Designing a minibinder against a putative invertase inhibitor

The target is a putative invertase inhibitor from the plant family Proteaceae, possibly a single domain of it. Its binding site spans the N-terminal segment and neighbouring helices and loops, where hydrophobic patches lie among charged side chains.

Target sequence: MERVLTHIVDADIINDTCQKTTQGDKNVHLDFCVKVLGEDPKSHIADLQGLGIIPLNLIKSNATNIGSRIRQLLNDQTVAPDVKKGLQACQKTYSNASSNIKEAIGAFNSKDYNTANVKVSAVMDASSNCEDGFKGLKSPLTAEKNSFFQLIAIALAITKMV

The starting binder has 67 residues in three helices: METLEERKKRVLEELEKEAKEYIEKLKKYRNDPEYSPEVRKLYSDEHLKKIYDHLMKDYKEEVEKLQ

Co-folded model of the target and the binder:
Amino acid sequence: MERVLTHIVDADIINDTCQKTTQGDKNVHLDFCVKVLGEDPKSHIADLQGLGIIPLNLIKSNATNIGSRIRQLLNDQTVAPDVKKGLQACQKTYSNASSNIKEAIGAFNSKDYNTANVKVSAVMDASSNCEDGFKGLKSPLTAEKNSFFQLIAIALAITKMV
Amino acid sequence: METLEERKKRVLEELEKEAKEYIEKLKKYRNDPEYSPEVRKLYSDEHLKKIYDHLMKDYKEEVEKLQ
């Protein structure tokens, strides 16, 4: 009976989640986190599982978009050969990341948060390795990488809060 | 003695009051200098209305389960 009365929202889950995330990772900006999680009004009344799906789905779509950006740059004749060599390696990395993020989403939906965390961590490692492959060259993916890493950090934080 | 329908109405009115109080608390963020103007718009009257409507939809569904 009283469970309906105790279902009243008392806290801003988005602000609380983003404060905890930014405390654990200084590279995640509070403004970015609140924007990402709060764009959908339904997020304010979600539980942590409902909230965690948001960055996971964005990681999936962003990995696809980065893959498309890489293909565009590989076809651009003004891009230097050394940069294209790095991009070719990153192409394989983001293809593997798409598989890992699909597994992470499936695990997260099944409440296997440890597996979801492991798979999302693998996506972060792969993206980091892609960027390291440019070795002294200016990465053509800097803006995409910065957003992508923040989404991953938010997802990882939520997998530890559940 | 309170009927089932009277009880549902009373519980829903209490939940509506709590939902309105929650929405009022969120208004502090629309002027918070830690947030960009873009993020502050997530706490505009338009967005808060959508949050409120989703919350009340969930509350109405839960109240209909009362016995």

All structures and changes in binding described here come from computation, not experiment. Each variant is built on the current lead, the best design so far, and compared with it. Residues belong to the binder unless identified as the target's.

1. What happens if we change Tyr22 to Asp, Tyr35 to Gln and Ile51 to Leu? Prediction: predicted affinity is much lower, and the binder cannot be placed reliably. In the starting design, Tyr22 in helix 1 meets target Val9 and Ala11, loop residue Tyr35 covers target Leu30 and Val34, and Ile51 in helix 3 meets target Pro41 and His44. Losing both rings may strip away too much hydrophobic surface.

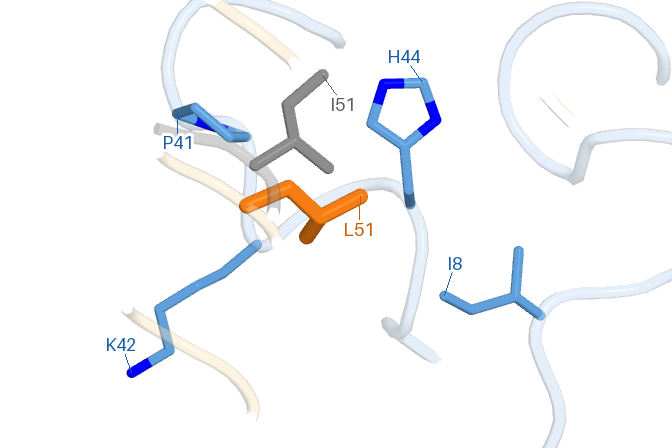
Ile51 to Leu, with the old side chain gray, the new one orange, and target Ile8, Pro41, Lys42 and His44 blue. Each close-up shows one of several predicted models, with close polar atoms joined by dashes; the discussion ignores those that don't recur across predictions.

2. How about Tyr29 to Asp with Tyr59 to Gln? Prediction: the pair gives much lower predicted affinity and no dependable binding arrangement. Tyr29 in helix 1 ordinarily hydrogen-bonds to target Asp12, which might repel another carboxylate. Tyr59 in helix 3 only grazes the target, but its substitution may also contribute.

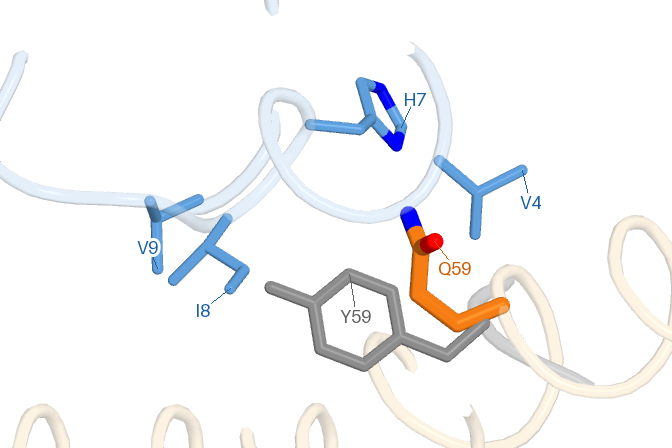
Tyr59 to Gln, overlaid on the earlier design's pose, near target Val4, His7 and Val9.

3. What follows from Tyr22 to Arg, Ile51 to Val and His54 to Val? Prediction: predicted affinity is about the same, so the starting design stays. Arg22 still rests against target Val9 and Ala11, perhaps using its long hydrocarbon stem. Val51 keeps target Pro41 and His44, while Val54 in helix 3 retains target Lys42 and adds target Ile45.

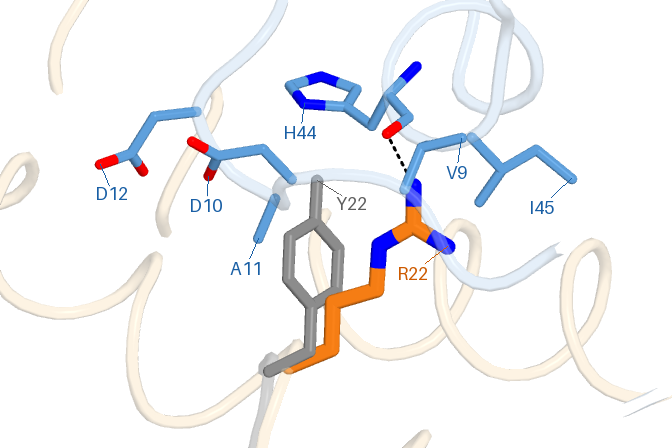
Tyr22 to Arg beside target Val9, Ala11 and His44.

4. Where do Arg7 to Leu, Ile51 to Leu and Tyr59 to Met take us? Prediction: to lower predicted affinity. Leu51 adds target Ile45, Met59 reaches target Val4, and position 7 has no lasting contact either way. Hydrogen bonds form elsewhere, but the one from Tyr29 to target Asp12 breaks. These mixed changes do not clearly explain the decline.

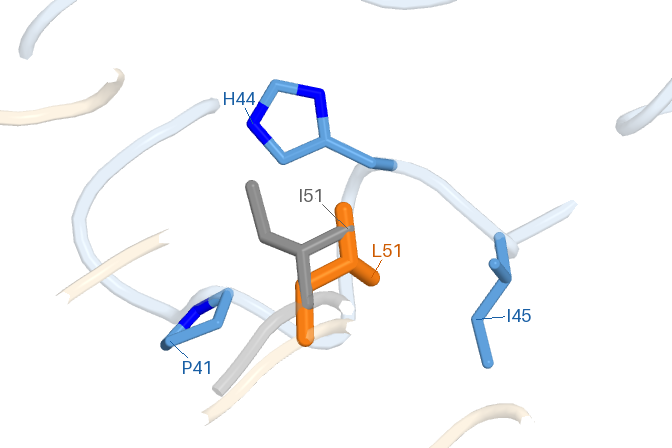
Ile51 to Leu with target Pro41, His44 and Ile45.

5. What would you expect from Tyr35 to Lys and Tyr59 to Ile? Prediction: predicted affinity comes out lower. Tyr35 hydrogen-bonds to target Asn15 and covers target Leu30 and Val34, whereas Lys35 merely brushes that asparagine. Position 59 remains peripheral, so uncovering the hydrophobic patch is a plausible cause.

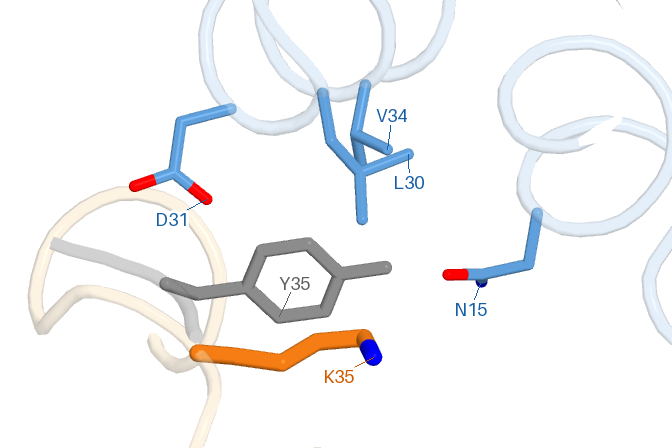
Tyr35 to Lys near target Asn15, Leu30 and Val34.

6. What does His47 to Arg do alone? Prediction: predicted affinity is higher, and this variant becomes the current lead. Arg47 in helix 3 keeps the contact with target Pro41 and adds hydrogen bonds to the backbone of target Gly38 and Glu39. Its length and guanidinium group probably suit those carbonyl oxygens. Elsewhere, Tyr22 gains a hydrogen bond to target His44, and Leu26 settles against that histidine.

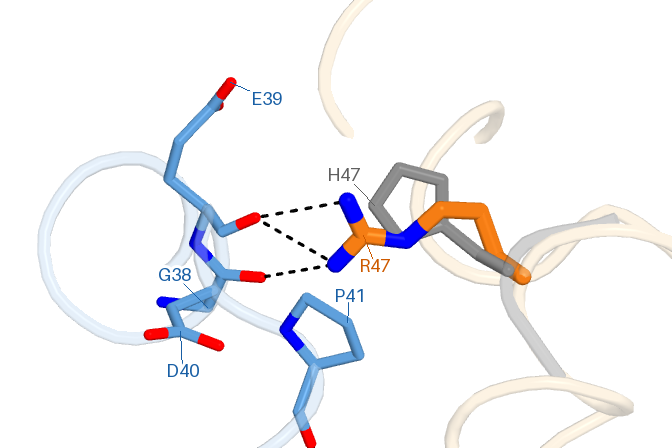
His47 to Arg beside target Gly38, Glu39 and Pro41.

7. What if we combine Ser36 to Arg, Arg47 to Asn and His54 to Glu? Prediction: far lower predicted affinity results. Asn47 loses the arginine's backbone bonds, probably for lack of reach. In the loop, Arg36 trades serine's hydrogen bonds to target Asp31 for a salt bridge. Glu54 touches target Lys42 without forming one and loses target Pro41. Any of these could contribute.

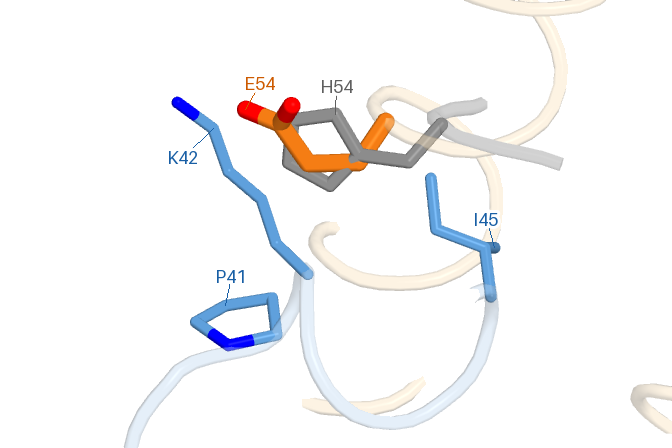
His54 to Glu with target Pro41, Lys42 and Ile45.

8. How does Tyr29 to Val fare by itself? Prediction: its predicted affinity is much lower. In the current lead, Tyr29 lies against target Asp12 and Asn15, while valine makes no lasting contact. A short, nonpolar side chain seems unable to engage this polar spot.

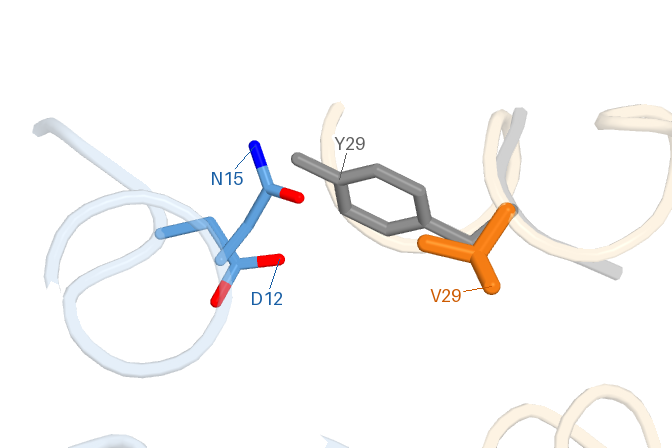
Tyr29 to Val near target Asp12 and Asn15.

9. And Tyr22 to Phe? Prediction: predicted affinity is essentially unchanged, and the current lead keeps tyrosine. Removing the hydroxyl ends the hydrogen bond to target His44, but the ring stays on target Val9 and adds target Asp10 and Ala11. Lys25 also bonds to the backbone of target Asp10, so gains may offset losses.

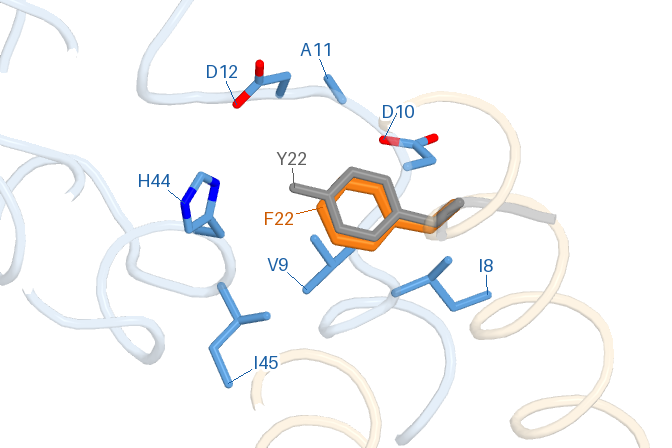
Tyr22 to Phe among target Val9, Asp10, Ala11 and His44.

10. What comes of Tyr35 to His? Prediction: this substitution gives lower predicted affinity. Histidine preserves both the hydrogen bond to target Asn15 and the contacts with target Leu30 and Val34, so its partners do not explain the result. The smaller, more polar ring may cover the patch less well, and helix 1 also loses contacts with target Glu2 and Val9.

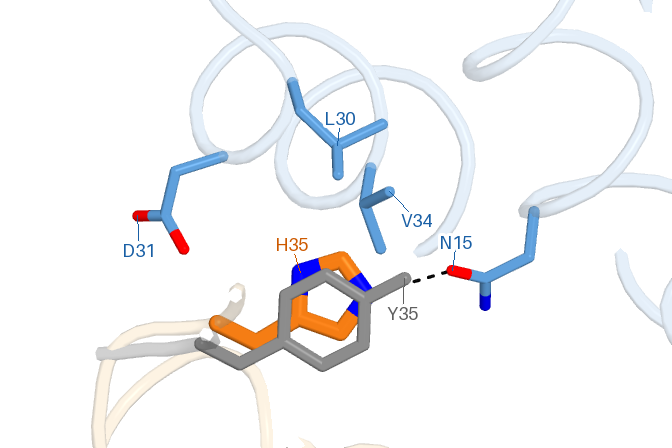
Tyr35 to His beside target Asn15, Leu30 and Val34.

11. What about Tyr35 to Phe with Asp58 to Glu? Prediction: predicted affinity is higher, and both substitutions join Arg47 in the current lead. Phe35 gives up the hydrogen bond to target Asn15 and sits against target Leu30, Asp31 and Val34, suggesting that nonpolar coverage matters more than that bond. Position 58 in helix 3 only skims target Ile45 before and after, though its share of the gain cannot be separated.

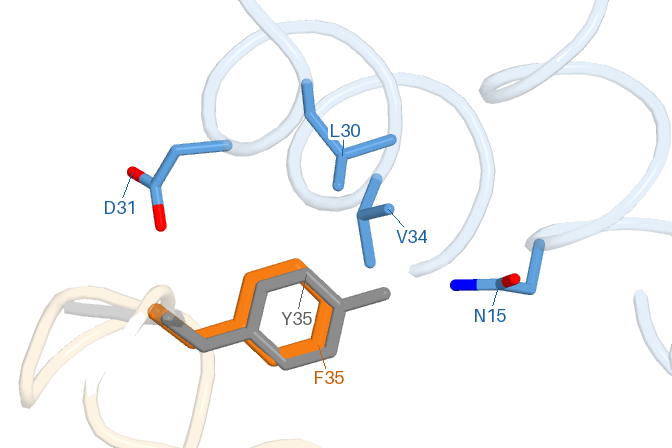
Tyr35 to Phe with target Asn15, Leu30, Asp31 and Val34.

12. How do Tyr22 to Phe, Tyr29 to Lys and His54 to Ala act together? Prediction: predicted affinity is far lower, and the complex is uncertain. The substitutions remove the hydroxyls that bond to target His44 and Asp12, along with the ring lying on target Pro41 and Lys42. Disturbing these supports together may cost more than disturbing any one.

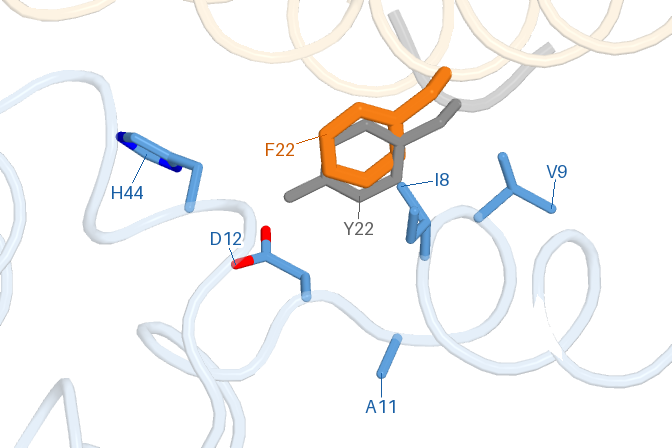
Tyr22 to Phe near target Val9, Ala11 and His44.

13. What is the effect of Glu14 to Asn, Tyr29 to Trp and Ile51 to Gly? Prediction: much lower predicted affinity, with no trustworthy placement. Glu14 has no regular partner to lose. Tryptophan may fit poorly beside target Asp12, while glycine removes the side chain facing target Pro41 and His44 and could loosen helix 3.

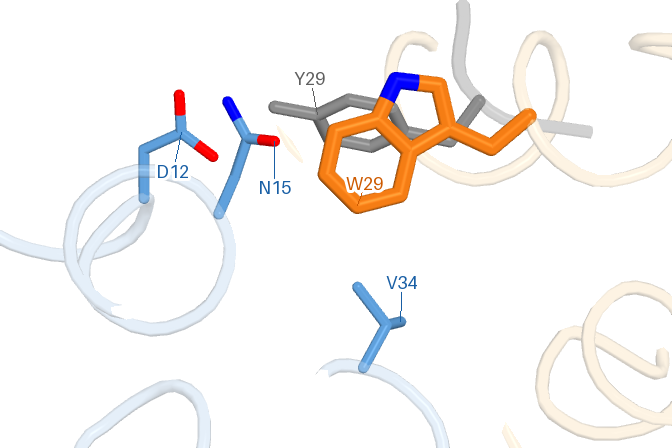
Tyr29 to Trp beside target Asp12, Asn15 and Val34.

14. What do you make of Leu15 to Gly, Tyr29 to Lys and Leu55 to Ile? Prediction: the variant has higher predicted affinity, and all three substitutions enter the current lead. Lys29 replaces tyrosine's hydrogen bond to target Asp12 with a salt bridge. Gly15 sheds a faint contact with target Thr6, and Ile55 exchanges packing against target Ile45 for light, scattered contacts. Val11 and Glu14 also gain contacts at the target's N-terminus. Charge pairing may help, but Lys29 appears in variant 12 too, so its company evidently matters.

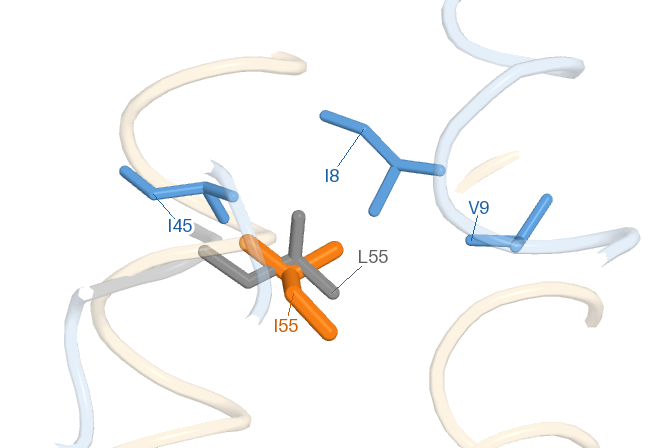
Leu55 to Ile with target Ile8, Val9 and Ile45.

15. What happens with Phe35 to Thr and Ile51 to Leu? Prediction: predicted affinity is much lower, and no reliable complex emerges. Threonine is probably too small to replace the ring over target Leu30 and Val34. Leu51 retains its target contacts in variant 4, yet every variant carrying it so far declines, so it remains suspect too.

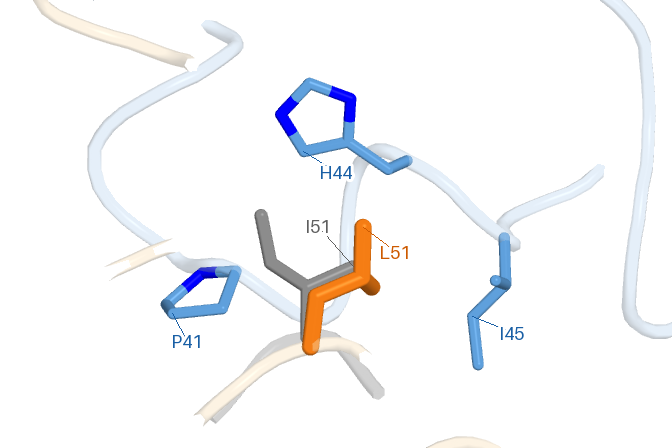
Ile51 to Leu near target Pro41, His44 and Ile45.

16. How about Phe35 to Val, Val39 to Ile and Ile55 to Val? Prediction: these give far lower predicted affinity and leave the binder's position unresolved. Phe35 and Val39, from helix 2, normally share the surface around target Asp31 and Val34, while Ile55 makes only light contact. All the replacements are hydrophobic, which suggests that size and shape matter as well.

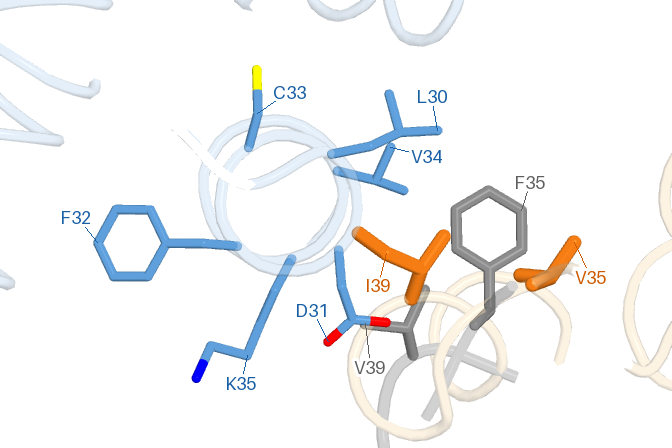
Val39 to Ile and Phe35 to Val, overlaid on the earlier design's pose, with target Leu30, Asp31, Val34 and Lys35.

17. Where do Lys29 to Ser, Phe35 to Trp and Ile55 to Phe leave us? Prediction: predicted affinity is much lower. Trp35 still covers target Leu30 and Val34, and Phe55 meets target Ile8 and Ile45. Ser29 holds target Asp12 through a hydrogen bond in place of the salt bridge. Lost charge pairing or added bulk may be responsible, but the contacts do not settle it.

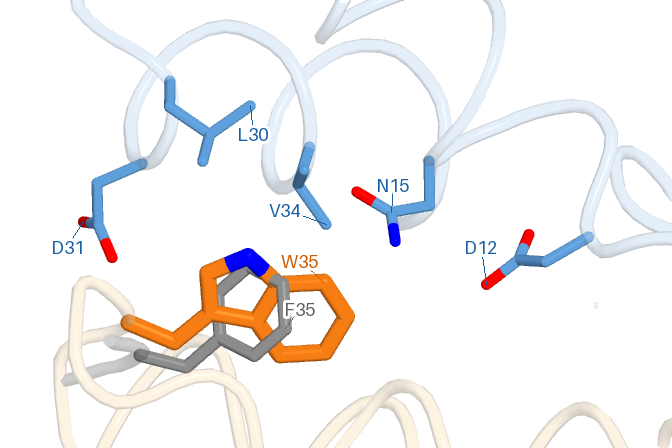
Phe35 to Trp beside target Asn15, Leu30 and Val34.

18. What follows from Arg7 to Gly, Leu42 to Ala and Ile51 to Met? Prediction: far lower predicted affinity, without a credible bound arrangement. In the current lead, Arg7 in helix 1 forms a salt bridge with target Glu2, which glycine cannot do. Alanine may leave a gap where Leu42 in helix 2 covers target Gly38, and flexible methionine may suit target Pro41 and His44 less well.

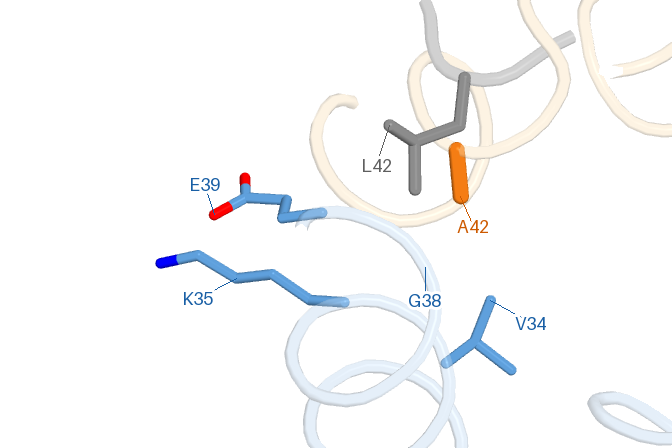
Leu42 to Ala near target Val34, Lys35, Gly38 and Glu39.

19. What would you expect from Val11 to His and Ser36 to Lys? Prediction: predicted affinity is lower. Position 11 in helix 1 shifts from target Glu2 and Val4 to target Leu5, and Glu18 loses its salt bridge with target Arg3. Lys36 swaps hydrogen bonds to target Asp31 for a salt bridge, as arginine does in variant 7. Compact serine may fit the loop better, though neither variant isolates it.

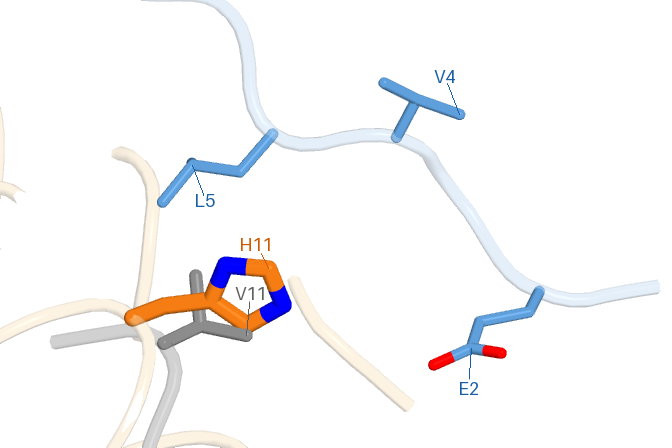
Val11 to His with target Glu2, Val4 and Leu5.

The best design is variant 14, with much higher predicted affinity than the start and a confidently modelled interface. It carries Leu15 to Gly, Tyr29 to Lys, Tyr35 to Phe, His47 to Arg, Leu55 to Ile and Asp58 to Glu.

Final sequence: METLEERKKRVLEEGEKEAKEYIEKLKKKRNDPEFSPEVRKLYSDERLKKIYDHIMKEYKEEVEKLQ

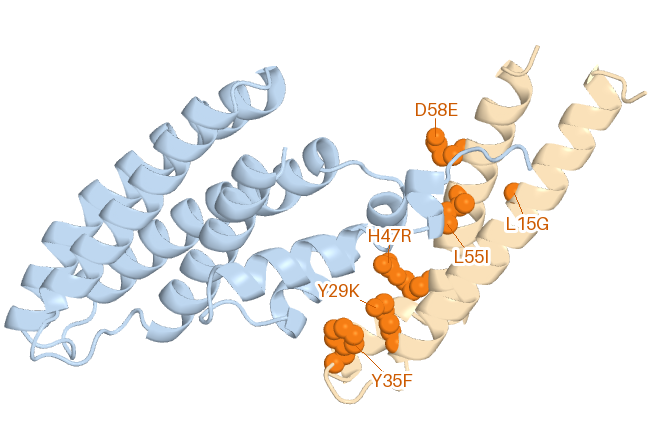
The whole final complex, with the target pale blue, the binder pale orange, and side chains that differ from the start as orange spheres.

What, then, does this target want from a binder? The predictions favor a long hydrogen-bond donor at position 47, facing the backbone of target Gly38 and Glu39. Arginine there is the only gain traced to a single substitution. They also favor phenylalanine at 35 over target Leu30 and Val34, and a long side chain at 29 with a polar tip for target Asp12, either tyrosine or, in suitable company, lysine.

Around these, the favored design keeps Ser36 bonded to target Asp31, hydrophobic Val39, Leu42 and Ile51 along the target's helical surface, and complementary charges facing target Glu2, Arg3 and Lys35. Position 22 is more forgiving, with Phe and Arg both appearing in variants of similar predicted affinity.

The predictions argue most directly against Val29 and His35. Combined substitutions also caution, less certainly, against an acid at 22 or 29, small, charged or oversized residues at 35, long basic residues at 36, and cutting back positions 42 and 51 to alanine or glycine.